Scientist: The target is a STAS domain-containing protein from Pseudomonadota. How does a nanobody cover a largely helical site where greasy side chains lie among polar and charged ones, which are costly to bury without partners?

Target: MSQMTVEDANTWHLSGELTFATVSALFAELHQRAQQTWPQTIDLRDVTHTDSAGLALLIELRRQTQNSPLVFRNLPTQMMTLANVHSVQALLI

Starting nanobody: QVQLQESGGGLVQPGGSLRLSCIASGRTDENYLLGWFRQVPGKERTFVSGIIWNFGDTYYVNSVKGRFTISRDRAKNTVYLQMNSLKPEDTAVYYCAAFLLYTYKTYWGQGTQVTVSS

Co-folded model of the target and the binder:
């Protein structure tokens, strides 16, 4: 299960699983919330499990916000390892 | 829009093998997640296996690990599910599904029947 909450006007908080099983519902929720504006930051501190589908979600978010790129804070170690394996670390920073 | 067409289902004895195919057409980029789901009559669809098209990473539900292998052929826009050591509990309609991150929508194929029976 994944969840998104708004910490303040500039920061959204993701928690739980960011995985193949969860990314489709999460991505739809993020776009529904962002219809008016994206935050500056998405905080991943409480993401407990992730895989390459979660990585793909973050990369697509950055691509869709390239005019004012989202900042990802507290990327899970699993996510950074996967980013290194697929040679895409630069797309997250 | 993406269109998905499954094939390769059929009747097989326990212990046998089948290979399912799913051909994807009509898409405009390659940023998607593909998966196989299955459904027994009267029950909801359940996840079987998935692959991230761009990265090639694969996923399996525990009950099929070691028996099923998902793979892709980028030149043919095709995803395969090799099903070995089939059991009667694998009997279901198998559906191919694609989640396109660009549109954040899920597309489904028509389904192909797999029956494992002596």

Colleague: Every judgment of binding here, like every structure, comes from computation rather than experiment. Numbering runs sequentially along each chain, not by an antibody scheme. Each variant mutates the best nanobody so far, the template, and is compared with it.

Scientist: What does Y102L do in CDR3?

Colleague: The modelled interface is about as good as before. Tyrosine rests against target R63, whereas the leucine variant has a backbone hydrogen bond to target Q64, and binder L101 gains contact with target F27. The trade seems even, and Y102 stays.

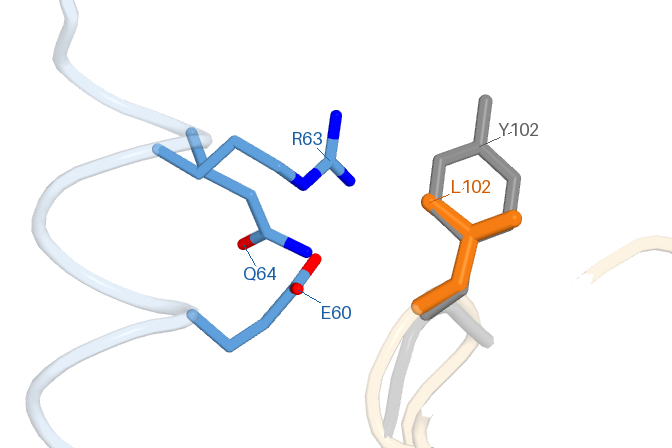
Y102L near target E60, R63 and Q64, with the old side chain gray, the new one orange and target residues blue. These views use one predicted model apiece and draw its polar contacts as dashes; some don't hold up in repeat predictions, and the text doesn't count them.

Scientist: And L33E, in CDR1?

Colleague: It is expected to be a far weaker binder. Leucine lies against target F20 and A53; with glutamate, no reliable binding arrangement emerges. Burying a charge on that nonpolar patch is the likely cost.

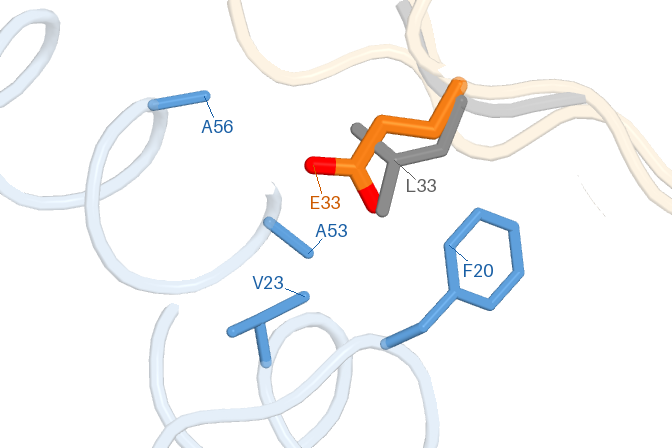
L33E with target F20, V23, A53 and A56.

Scientist: What about L101F in CDR3?

Colleague: The modelled interface improves, and this becomes the template. Phenylalanine keeps leucine's contacts with target A56, L57 and E60 and also reaches F27. The larger ring probably fills the space between these helical residues better.

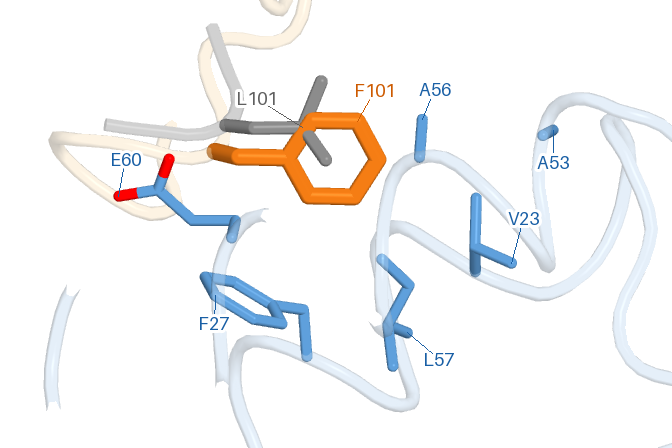
L101F among target F27, A56, L57 and E60.

Scientist: How does D57H fare in CDR2?

Colleague: The modelled interface deteriorates sharply. Aspartate hydrogen-bonds to target S52 and H86, and the histidine variant cannot be placed with confidence. Its ring presumably cannot reproduce the compact carboxylate's geometry.

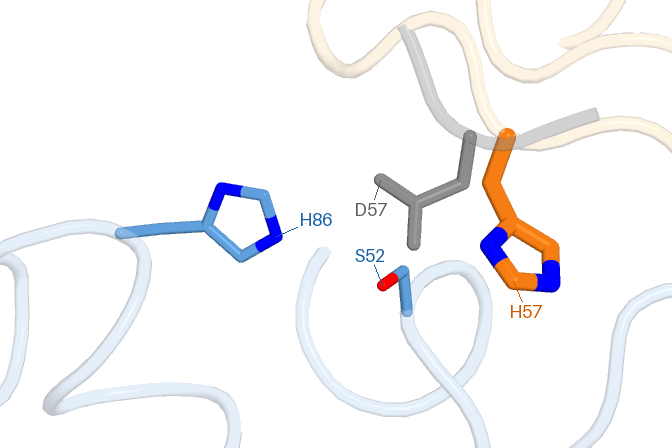
D57H beside target S52 and H86.

Scientist: And D57M at the same position?

Colleague: A much weaker binder is expected, again without a dependable model of the complex. Methionine is flexible, but offers no good substitute for aspartate's hydrogen-bonding oxygens.

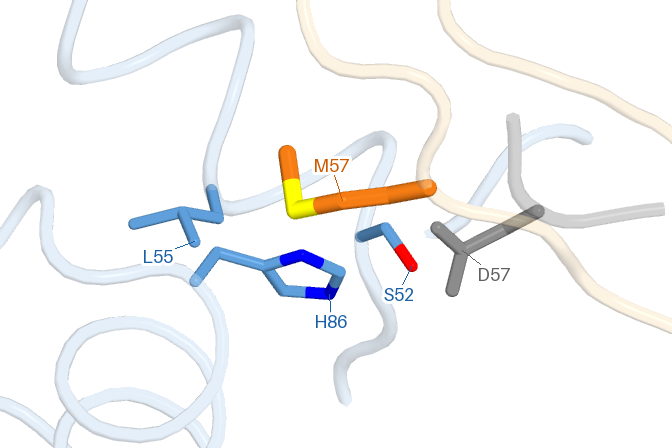
D57M beside target S52, L55 and H86.

Scientist: What happens with D57N?

Colleague: The modelled interface deteriorates. Asparagine is nearly aspartate's size, yet only grazes target S52 and H86. That suggests shape is not enough, and that the charge or the paired acceptor oxygens matter.

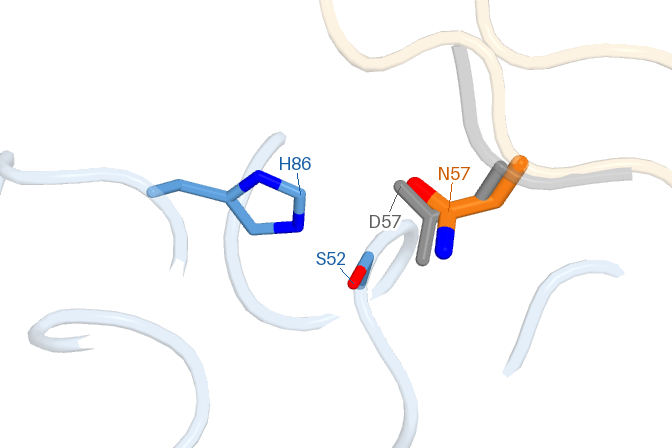
D57N with target S52 and H86.

Scientist: What about I51L, also in CDR2?

Colleague: Predicted binding is essentially unchanged, so I51 stays. Either isomer only brushes target F20, leaving little for the altered branching to affect.

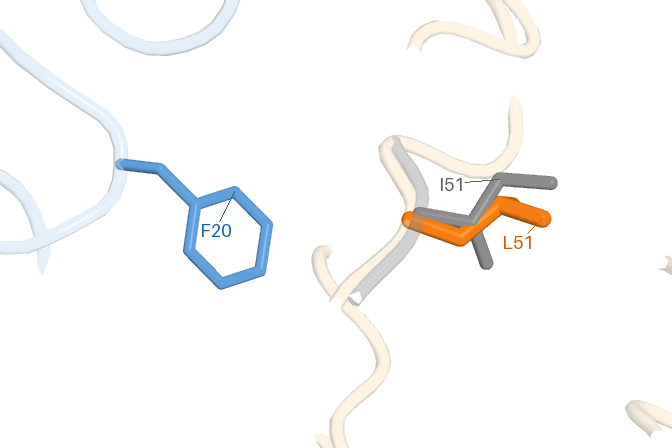
I51L near target F20.

Scientist: And T106W in CDR3?

Colleague: This variant is expected to be a stronger binder and becomes the template. Threonine has no consistent contact with the target, while tryptophan lies against target S24 and hydrogen-bonds to it. The indole's reach apparently puts an idle position to use.

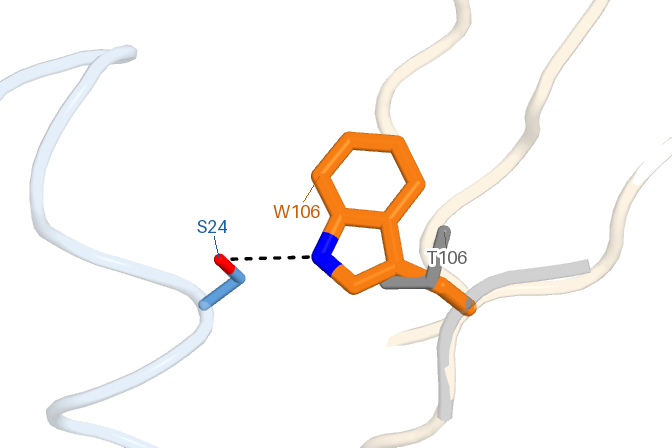
T106W beside target S24.

Scientist: What does F55L do in CDR2?

Colleague: The modelled interface deteriorates severely. Phenylalanine nestles among target S52, L55, A56, H86 and V88. With leucine, the nanobody sits differently and the new side chain scarcely reaches target V85. The ring may therefore anchor the binding orientation.

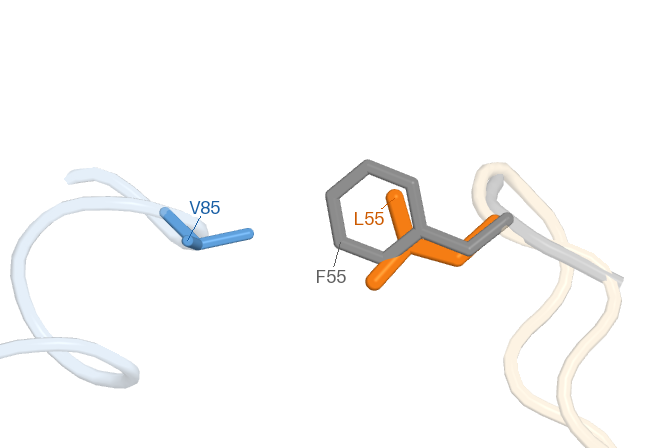
F55L near target V85, with the old binder laid onto the new pose.

Scientist: How about Y104A in CDR3?

Colleague: The modelled interface improves, so the mutation is carried forward. Alanine keeps tyrosine's contacts with target F27 and H31 but loses A28, while binder F55 gains target I59. Less bulk may let the nanobody settle better, though the contacts alone do not establish that.

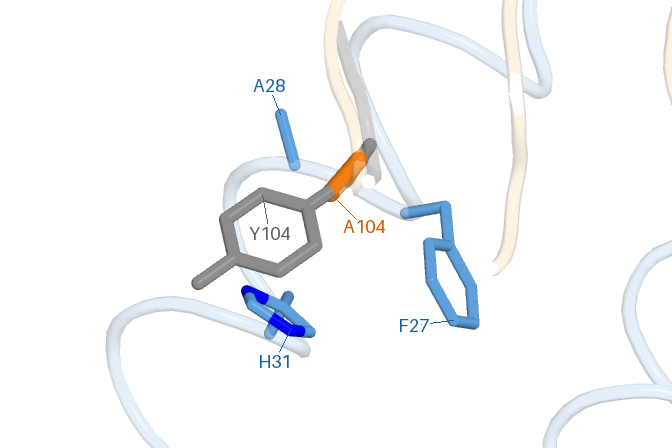
Y104A with target F27, A28 and H31.

Scientist: What comes of L33D in CDR1?

Colleague: It is expected to be a far weaker binder. The template's leucine touches target F20, and the variant has no trustworthy placement. As with glutamate, a carboxylate seems poorly suited to this aromatic neighbour.

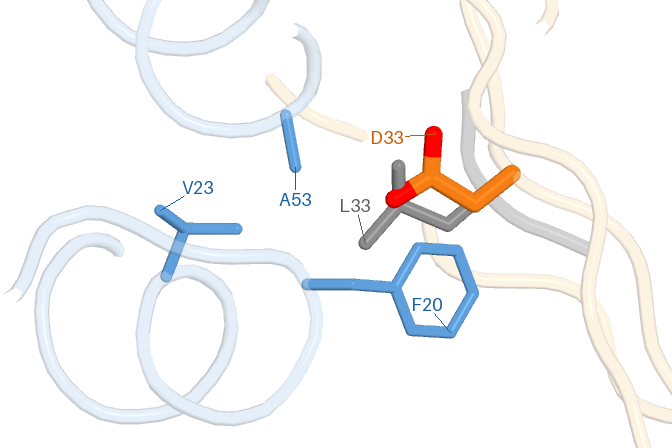
L33D near target F20, V23 and A53, with the variant laid onto the earlier design's pose.

Scientist: And D57W in CDR2?

Colleague: The modelled interface deteriorates. Tryptophan contacts target S52, L55, A56 and H86 and keeps a hydrogen bond to H86, but not to S52. Binder I52 and A104 gain target A56 and A28, respectively. However, binder I52 and F55 both lose target S52, and binder N31 loses its bond to the backbone of target A56. The bulky ring seems to win contacts at its neighbours' expense.

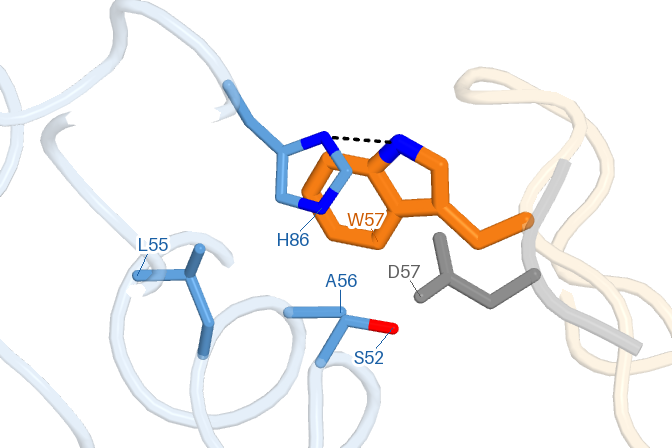
D57W among target S52, L55, A56 and H86.

Scientist: What about F55Y in that loop?

Colleague: A weaker binder is expected. Tyrosine retains target L55, A56 and H86 but loses S52, I59 and V88, and a hydrogen bond gained between binder N31 and target E60 does not compensate. The added hydroxyl probably fits this largely nonpolar patch poorly.

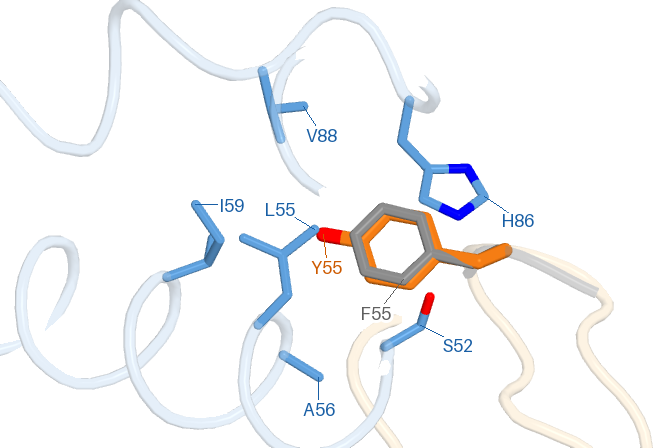
F55Y among target S52, L55, A56, I59, H86 and V88.

Scientist: How does N31D fare in CDR1?

Colleague: Here the modelled interface deteriorates. Asparagine hydrogen-bonds to the backbone of target A56, which aspartate hardly touches. Binder F55 also loses target I59, and binder F101 loses target V23. The missing amide donor is a plausible cause, perhaps compounded by repulsion from target E60.

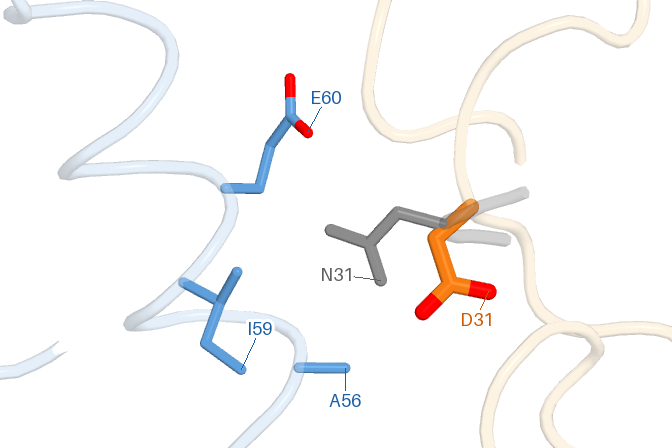
N31D near target A56, I59 and E60.

Scientist: And Y59P in CDR2?

Colleague: That variant is expected to be a weaker binder. Proline still meets target F20, and binder L33 gains target A53, but tyrosine's packing and hydrogen bond with target D51 disappear. Proline may also strain the backbone.

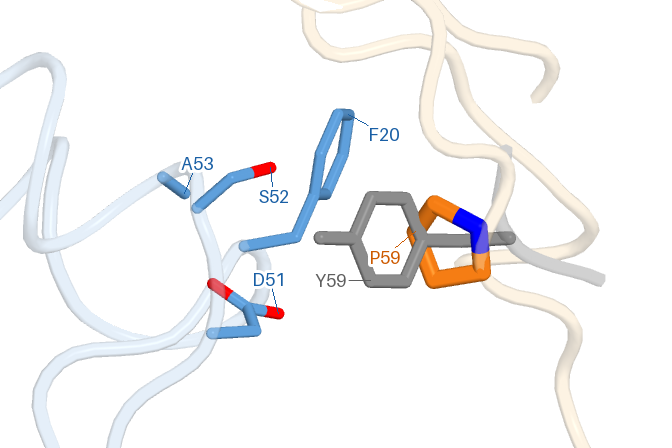
Y59P with target F20, D51, S52 and A53.

Scientist: What does F101D do in CDR3?

Colleague: The modelled interface deteriorates. Aspartate forms a salt bridge with target R63 and a backbone hydrogen bond to Q64, but gives up target V23, A56 and L57 and sits near the like-charged E60. Binder Y32 gains contacts with target F27, A53 and A56, while binder N31 loses its bond to target A56 and binder F55 loses target I59. Lost packing and charge repulsion likely outweigh the gains.

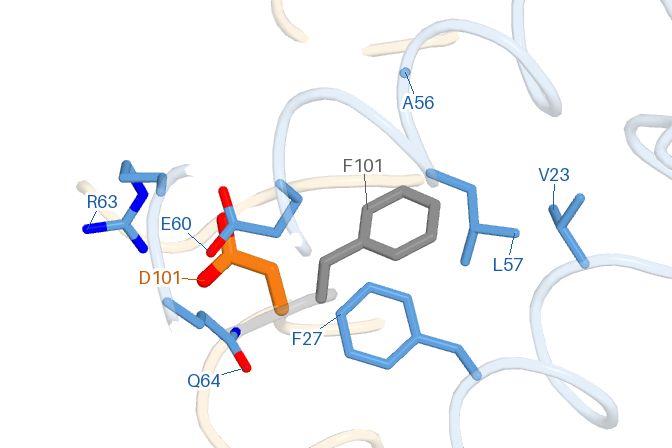
F101D among target V23, F27, A56, L57, E60, R63 and Q64.

Scientist: What about T103P in the same loop?

Colleague: The modelled interface holds roughly level, and T103 stays. Both residues merely skim target H31. Binder A104 gains target A28, while binder F55 loses target S52, binder F101 loses target V23, and binder Y59 loses its hydrogen bond to target D51. The contacts do not explain why those losses cost so little.

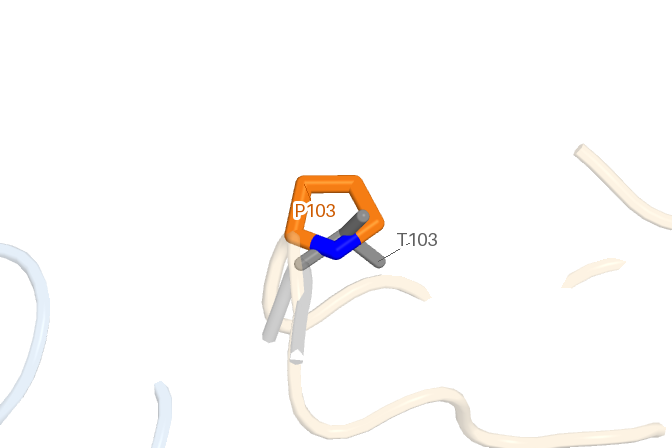
T103P, with no target residue close enough to be drawn.

Scientist: Which design is best overall?

Colleague: The one carrying L101F+Y104A+T106W, all in CDR3. It is expected to be a far stronger binder than the starting nanobody, and its interface is predicted with confidence.

Its sequence: QVQLQESGGGLVQPGGSLRLSCIASGRTDENYLLGWFRQVPGKERTFVSGIIWNFGDTYYVNSVKGRFTISRDRAKNTVYLQMNSLKPEDTAVYYCAAFLFYTAKWYWGQGTQVTVSS

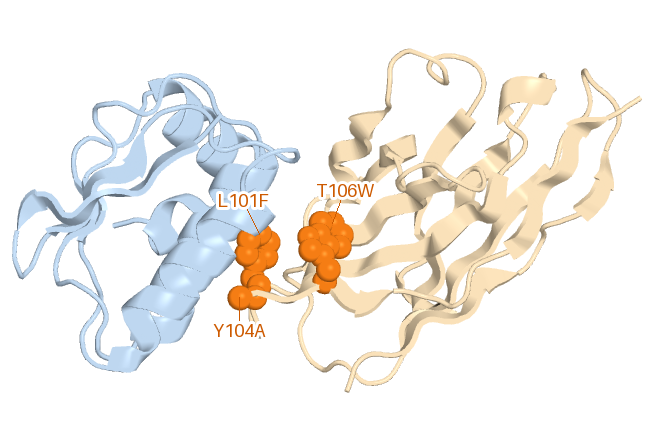
The whole final complex, with the target pale blue, the binder pale orange and the side chains of L101F+Y104A+T106W as orange spheres.

Scientist: So what does this target want from a binder?

Colleague: The predictions favor aromatic rings on its nonpolar helical surface: binder F55 against target L55, A56, I59, H86 and V88, and binder F101 against target V23, F27, A56 and L57. Nearby, binder F99 covers target S24 and F27, a large tryptophan at binder 106 reaches target S24, and a small alanine at binder 104 suits target F27 and H31. Binder L33, F47, I52 and Y59 surround target F20.

They also favor closely matched polar partners: binder D57 for target S52 and H86, binder N31 for the backbone of target A56, and binder Y59 beside target D51. In the binder, they argue against acidic residues at 31, 33 and 101, proline at 59, and even conservative replacements of F55 or D57. An added contact appears worthwhile only when it spares the packing and hydrogen bonds around it.